Side-chain replacements in an antibody Fv modelled against CsbD

The target is the general stress protein CsbD from Bacteriovorax sp.

Target sequence: MSTEQHHVSWESVKNKIMHKWKKFEDSDIESMKEDLGMLSEKLQSLYSYPKSKADQEMKEFRTTLEEKPKHH

Starting Fv, numbered sequentially along each chain: VH: QVQLVESGGGVVQPGRSLRLSCAASGFTLSSKSLHWVRQAPGKGLEWVAIIYGGGGNKYYADSVKGRFTISRDNSKNTLHLQMNSLRAEDTAIYYCARILIWVPVALVTEDSYVWGQGTTVTVSS VL: QSVLTQPPSVSEAPRQRVTISCSGSSSNFGDLDINWYQQFPGKAPKLLIYYNSYRPSGVSDRFSGSKSGTSASLAISGLQSEDEAYYYCAAWDYSLSRMVFGGGTKLTVL

Structure prediction before any mutation:
Amino acid sequence: MSTEQHHVSWESVKNKIMHKWKKFEDSDIESMKEDLGMLSEKLQSLYSYPKSKADQEMKEFRTTLEEKPKHH
Amino acid sequence: QVQLVESGGGVVQPGRSLRLSCAASGFTLSSKSLHWVRQAPGKGLEWVAIIYGGGGNKYYADSVKGRFTISRDNSKNTLHLQMNSLRAEDTAIYYCARILIWVPVALVTEDSYVWGQGTTVTVSS
Amino acid sequence: QSVLTQPPSVSEAPRQRVTISCSGSSSNFGDLDINWYQQFPGKAPKLLIYYNSYRPSGVSDRFSGSKSGTSASLAISGLQSEDEAYYYCAAWDYSLSRMVFGGGTKLTVL
């Protein structure tokens, strides 16, 4: 049994993406399942963001996911 | 159980071409990001290229941009690297790999960080 | 381009603890997620640590990773002769869309 309590589920990540960025379709989000680094590219194409803005949005979004290991 | 196997390496003269292949078993490559990484004799690891999953973009190291093309064939479950205009400095072992950039930890599996054993490319006169 | 700097070599006695450092040359190091790889001669790299401190299934808890400020560390406790290998840190640089590897550190167990 894992002792880590900081893992987020895919469903939680998917729901947060859908709430934050309404232009994403389910297929867009599922295509990122194996590599969420694709979020920056999708933001550039769907929202016409410059790369620097897309990267910043992705970085800020990542901090909301609370995937941190315990350090004890 | 999960495995990547490279092939297509060999000895070629400068200016020639080679096509590397990487076959996956125990998992499917479709929709997954894949990398090529190389290692020159006695040297460290050098990243070469990525192809993002889901019809995503391709990115290359500056040292190979314009000469190498990464691609995948989902029907054959293979990754490829077309290497044109080869130079002596391209001499290396070439690995195909799955590299963790950002995947939710709950989705990390054995196929998320698998590396092949490598195939050797030697470019010499 | 981002650069990850590692000492060329470290050494320590059996059963002791060693750390291998990985430092960035830029102010954006704090944003990097650091992976650590072990490589034996003639073998492919093996992932030991991802996202700074997570261990893949099957990796011994003798290996641990941490990141603070402008430096990351791989720690190996209870050193064994089979730990002699090269160790690489790596990170994805989002701004350049490139993977960066450190130069590698040769670990010797004396």

All structures and effects on binding described here are predictions of a computer model, not measurements.

The first trial is light Y54I, in CDR-L2, where the tyrosine rests against target P69. Predicted binding is unchanged, and the starting design remains the parent sequence. The isoleucine finds no steady partner, so the contact with P69 seems dispensable.

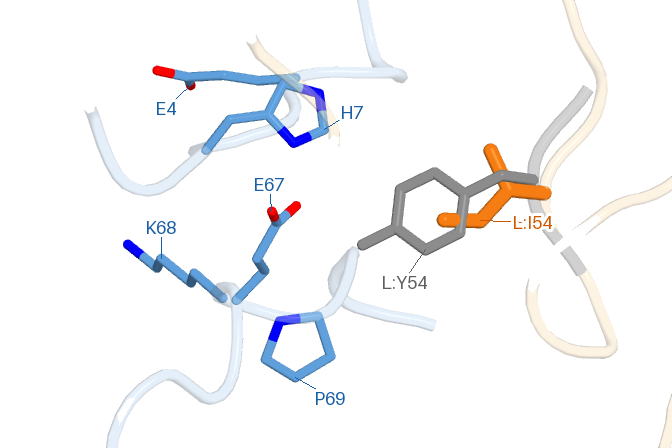
Light Y54I near target E67, K68 and P69, with the old side chain gray, the new one orange and target residues blue. Throughout, dashed lines are the polar contacts of just the one model drawn; the text counts only contacts that most of the models share.

Next door, light S53I replaces a serine that only grazes target P69. The model sees no real difference. The isoleucine makes no lasting contact, although light Y54 now reaches target Q5.

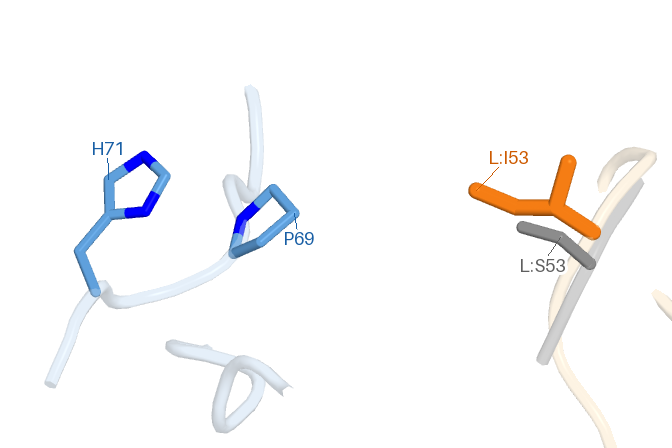
Light S53I near target P69 and H71.

Light Y54D puts an acid in place of the tyrosine lying on target P69. By the model, this variant is far less likely to bind, and it is discarded. It has no reliable pose to inspect. Since isoleucine is tolerated here, a plausible cause is the negative charge placed near target E4 and E67.

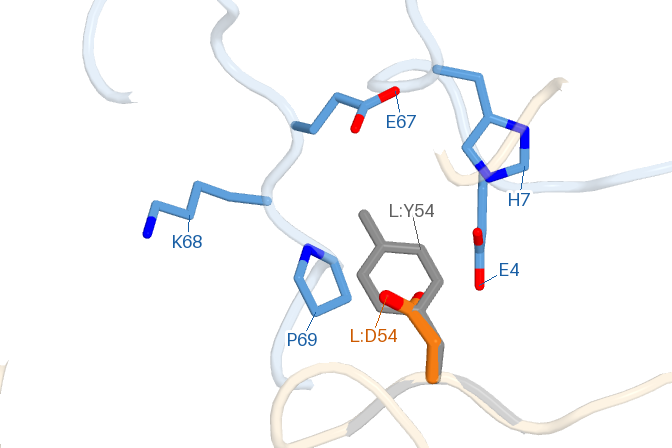
Light Y54D, laid onto the parent's pose, near target E4, E67 and P69.

In CDR-L1, light D33E lengthens an aspartate that forms a salt bridge with target R62. The prediction holds level. The glutamate lies against R62 without the salt bridge, suggesting that this ion pair is not essential.

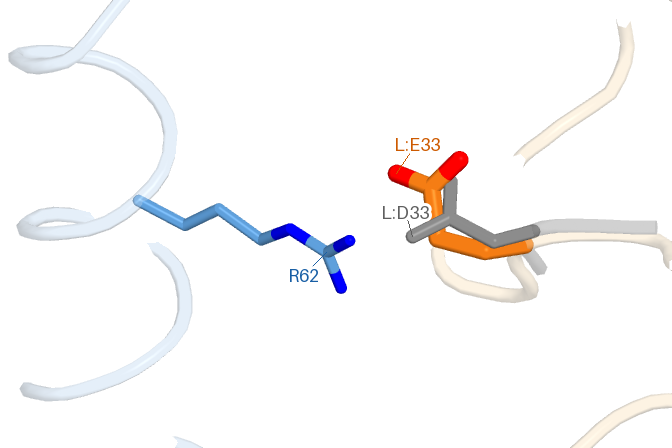
Light D33E beside target R62.

Heavy G54P stiffens CDR-H2 at a glycine that brushes target S31. There is no predicted gain or loss. Proline makes the same marginal contact, and the loop apparently accepts its restricted backbone.

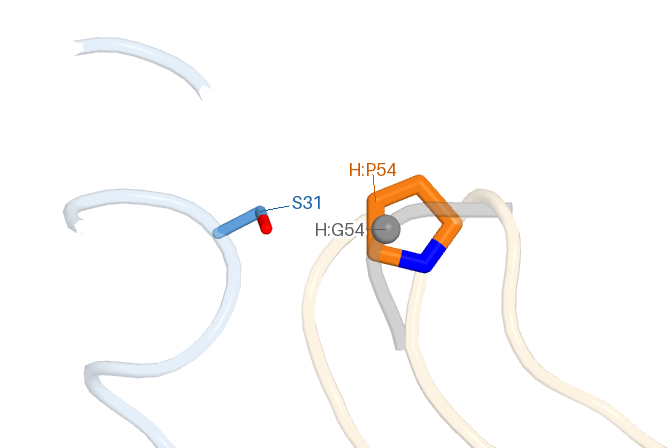
Heavy G54P beside target S31.

Heavy P104L changes a CDR-H3 proline that sits against target L36. The result is a predicted gain, and the variant becomes the parent sequence. Leucine keeps L36 and extends to target W10 and V13, while heavy W102 loses touch with target F61 and heavy L107 with W10. The longer side chain probably covers more of the hydrophobic patch formed by these helical residues.

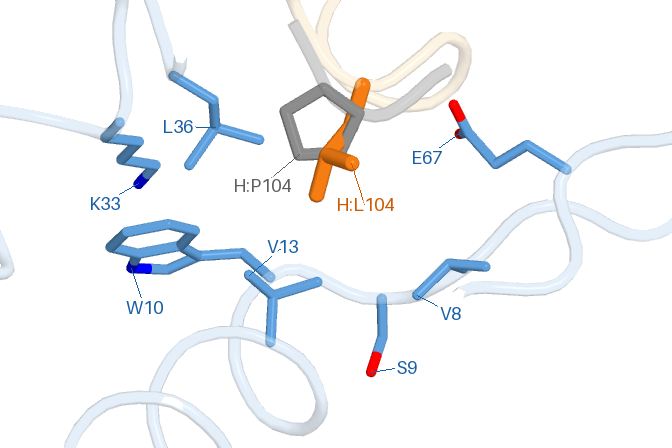
Heavy P104L among target W10, V13 and L36.

Light Y94R, in CDR-L3, replaces a tyrosine that packs against target M58 and hydrogen bonds through its backbone to target K51. A large predicted loss follows, and the tyrosine stays. In a shifted pose, the arginine contacts target G37 and forms salt bridges with target D35 and E41, while heavy S33 loses its hold on D35. The new ion pairs apparently cannot repay the contacts given up.

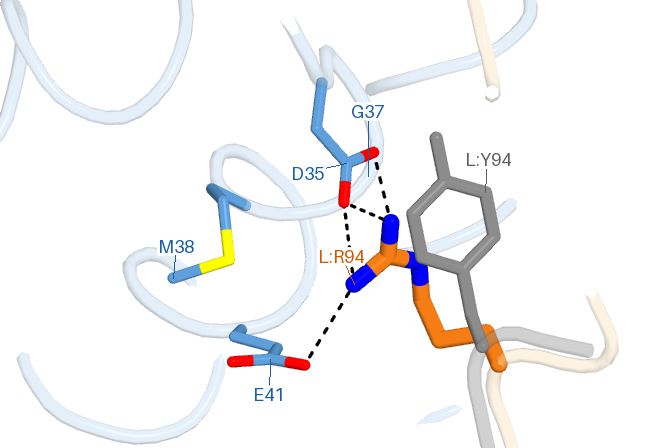
Light Y94R near target D35, G37 and E41, with the parent laid onto the new pose.

Heavy W102H shrinks a CDR-H3 tryptophan that lies against target L36, M58, R62 and L65 and shares a backbone hydrogen bond with L36. The model finds binding much less likely, so tryptophan is retained. Histidine keeps the hydrogen bond and touches L36, G37 and M58, but no longer reaches R62 or L65. The pose moves, and heavy L104 leaves target W10 and V13. The smaller, more polar ring is probably unable to span this largely nonpolar surface.

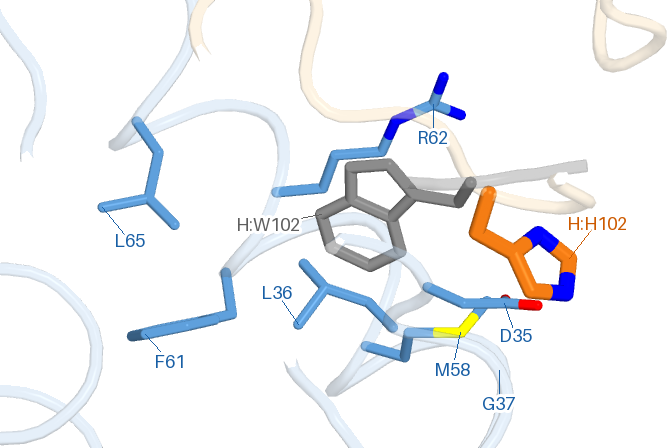
Heavy W102H among target L36, M58, R62 and L65.

Heavy Y52R replaces a CDR-H2 tyrosine in contact with target D35, M38 and E41. This variant is more likely to bind, by the model, and is carried forward as the parent sequence, now P104L + Y52R in the heavy chain. The arginine forms salt bridges with D35 and E41 and packs against target G37 and M38, although heavy N57 gives up a hydrogen bond to E41. Light R94 reached the same acids only in a shifted pose, so heavy position 52 seems better placed to supply the charge.

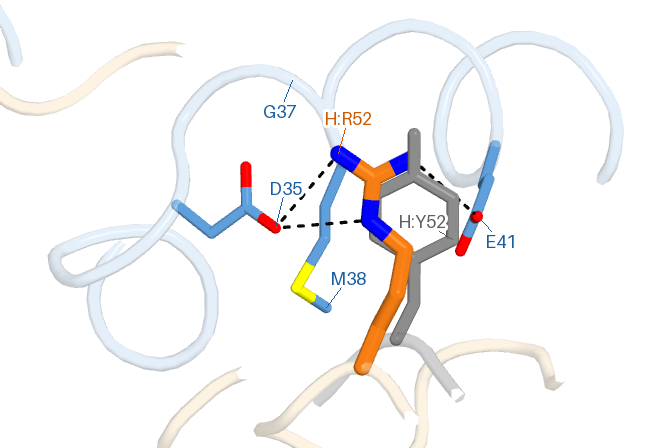
Heavy Y52R beside target D35, G37, M38 and E41.

Heavy L104I substitutes an isomer for the leucine touching target W10, V13 and L36. The predicted loss is large, and leucine stays. The pose shifts, leaving isoleucine on target L36 and L65 and away from W10 and V13. Both residues are hydrophobic and equal in size, so branching close to the backbone is the likely problem.

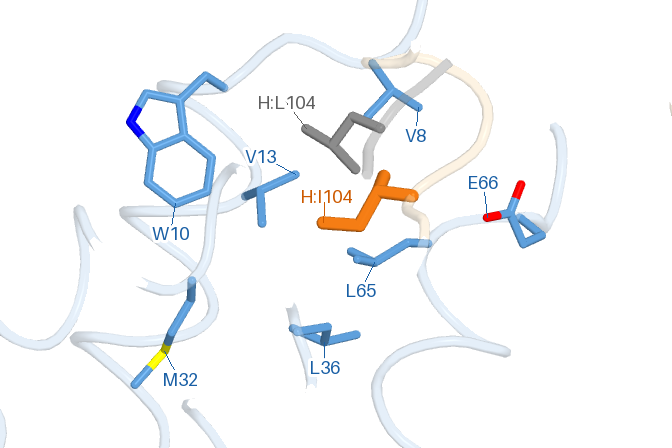
Heavy L104I among target W10, V13, L36 and L65.

Heavy G54I adds bulk where the glycine now skims target S31, M38 and K42. Modelled binding stays about the same. Isoleucine touches these residues just as lightly, which suggests spare room at the edge of the interface.

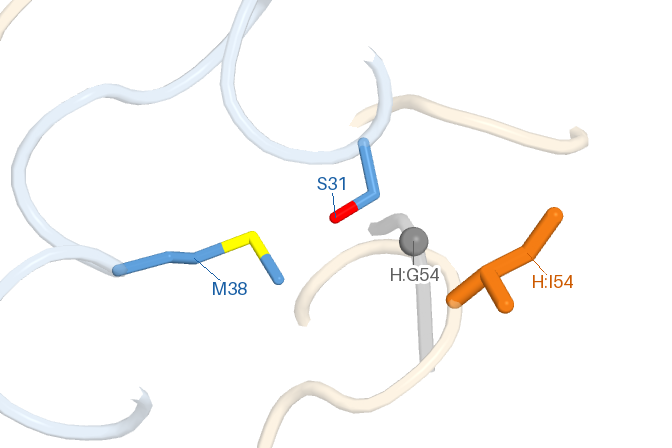
Heavy G54I near target S31 and M38.

Light Y54N replaces a tyrosine that, in the current parent, lies against target Q5 and E67 and hydrogen bonds to the E67 backbone. The effect on predicted binding is negligible. Asparagine merely grazes Q5. Its similarity in size to aspartate supports charge as the cause of the earlier loss, though the parents differ.

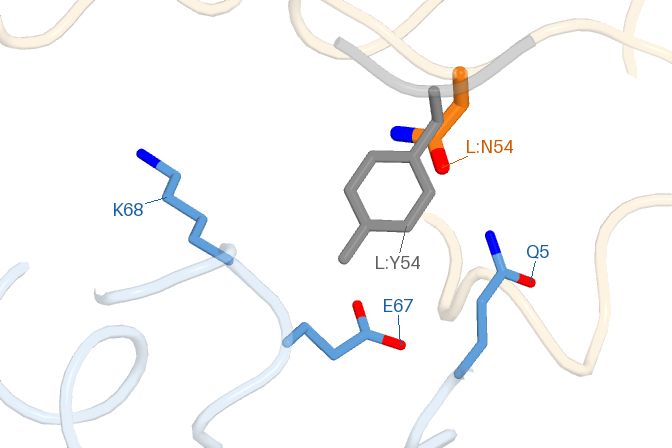
Light Y54N near target Q5, E67 and K68.

Heavy R98N, at the base of CDR-H3, replaces an arginine in a salt bridge with target E34. The model rates the variant level with its parent. Asparagine has no steady target contact, but heavy S31 gains a hydrogen bond to E34, which may compensate.

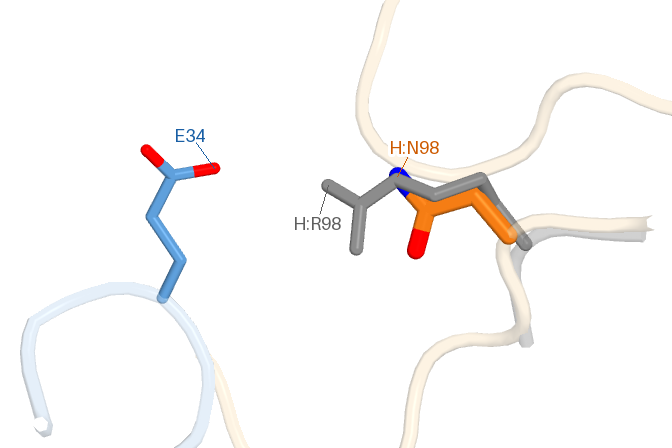
Heavy R98N near target E34.

Heavy L104F brings an aromatic ring to the site where leucine meets target W10, V13 and L36. Binding becomes far less likely in the model, and the replacement is dropped. In an altered pose, phenylalanine rests on target L65 and E66 instead, and heavy W102 loses target R62. The rigid ring probably does not fit where leucine does, again pointing to shape over hydrophobicity alone.

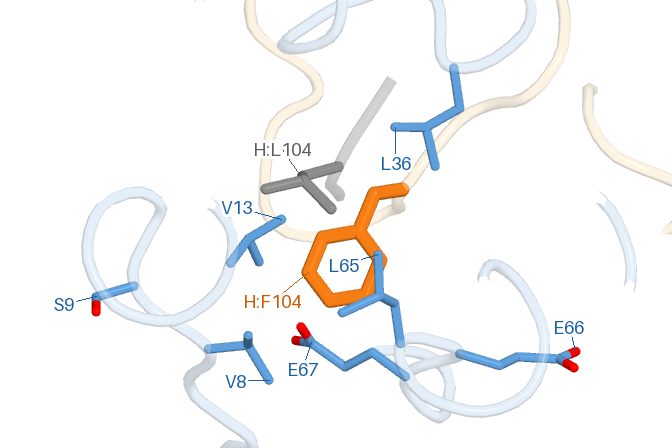
Heavy L104F near target V13, L36, L65 and E66.

Heavy I101P alters a CDR-H3 residue with only faint contact to target D35 and R62. The outcome is a predicted loss, and isoleucine is kept. Proline settles against D35, and heavy R52 loses target G37. These small changes explain little; proline may distort the backbone next to heavy W102.

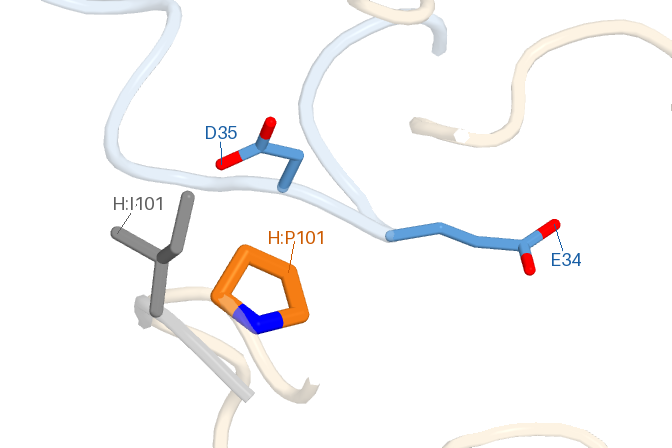
Heavy I101P beside target E34 and D35.

Heavy A106S adds a hydroxyl to a CDR-H3 alanine at the fringe of target H7, V8 and E67. No clear change in binding is predicted. Serine hydrogen bonds to the backbone of target V8, but such a bond may do little more than replace one to water.

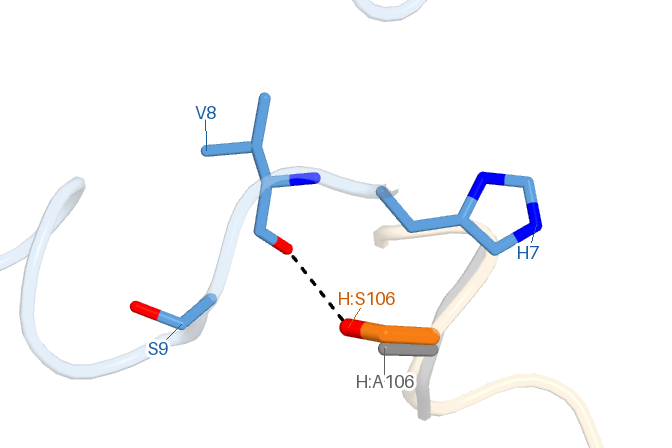
Heavy A106S beside target H7, V8 and S9.

Heavy V105Y enlarges a CDR-H3 valine lying against target H7 and E67. The prediction scarcely moves. Tyrosine keeps H7 and hydrogen bonds to E67 through its backbone, so the ring seems to be accommodated without adding much.

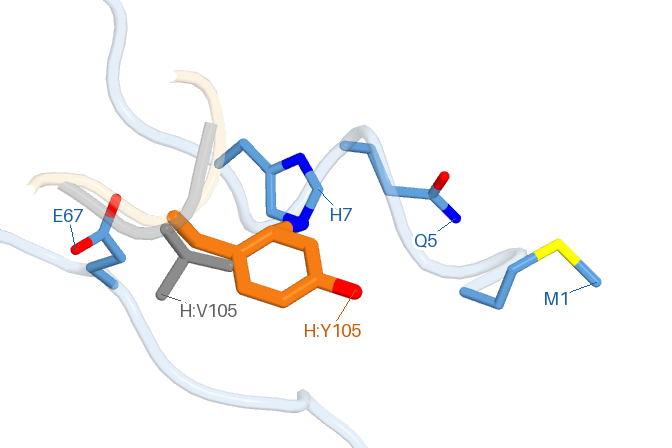
Heavy V105Y near target Q5, H7 and E67.

Heavy R98L exchanges the arginine paired with target E34 for a nonpolar residue. Predicted binding is essentially unaffected. Leucine makes no steady target contact and no compensating bond appears, so this salt bridge probably contributes little.

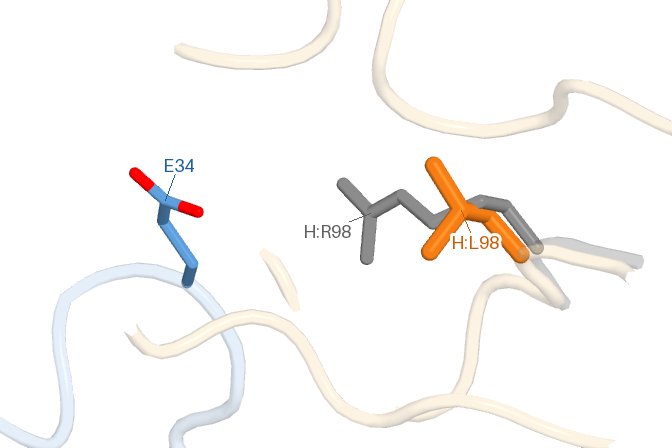
Heavy R98L near target E34.

The best design overall carries heavy P104L + Y52R, with the light chain unchanged. The model places it confidently on the target and finds it far more likely to bind than the starting Fv.

Final design: VH: QVQLVESGGGVVQPGRSLRLSCAASGFTLSSKSLHWVRQAPGKGLEWVAIIRGGGGNKYYADSVKGRFTISRDNSKNTLHLQMNSLRAEDTAIYYCARILIWVLVALVTEDSYVWGQGTTVTVSS VL: QSVLTQPPSVSEAPRQRVTISCSGSSSNFGDLDINWYQQFPGKAPKLLIYYNSYRPSGVSDRFSGSKSGTSASLAISGLQSEDEAYYYCAAWDYSLSRMVFGGGTKLTVL

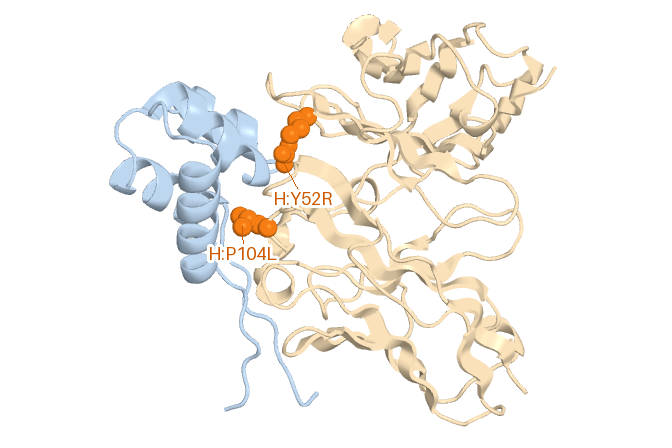
The final complex, with the target pale blue, the binder pale orange and the side chains that differ from the start as orange spheres.

The predictions favor a binder that fits the target's hydrophobic surface around L36 closely. Tryptophan at heavy 102 spans target L36, M58, R62 and L65, and leucine at heavy 104 reaches target W10 and V13. Beside them, they favor arginine at heavy 52 to pair with target D35 and E41, and keeping light Y94 against target M58 and K51. The salt bridges to target E34 and R62 appear individually dispensable, and heavy 54, 105 and 106 and light 53 tolerate the replacements tried without predicted benefit.

The model disfavors histidine at heavy 102, isoleucine or phenylalanine at heavy 104, proline at heavy 101, arginine at light 94 and aspartate at light 54, where uncharged residues are accepted. Added hydrophobicity or charge is predicted to help this target's binder where it extends the existing fit without displacing the pose.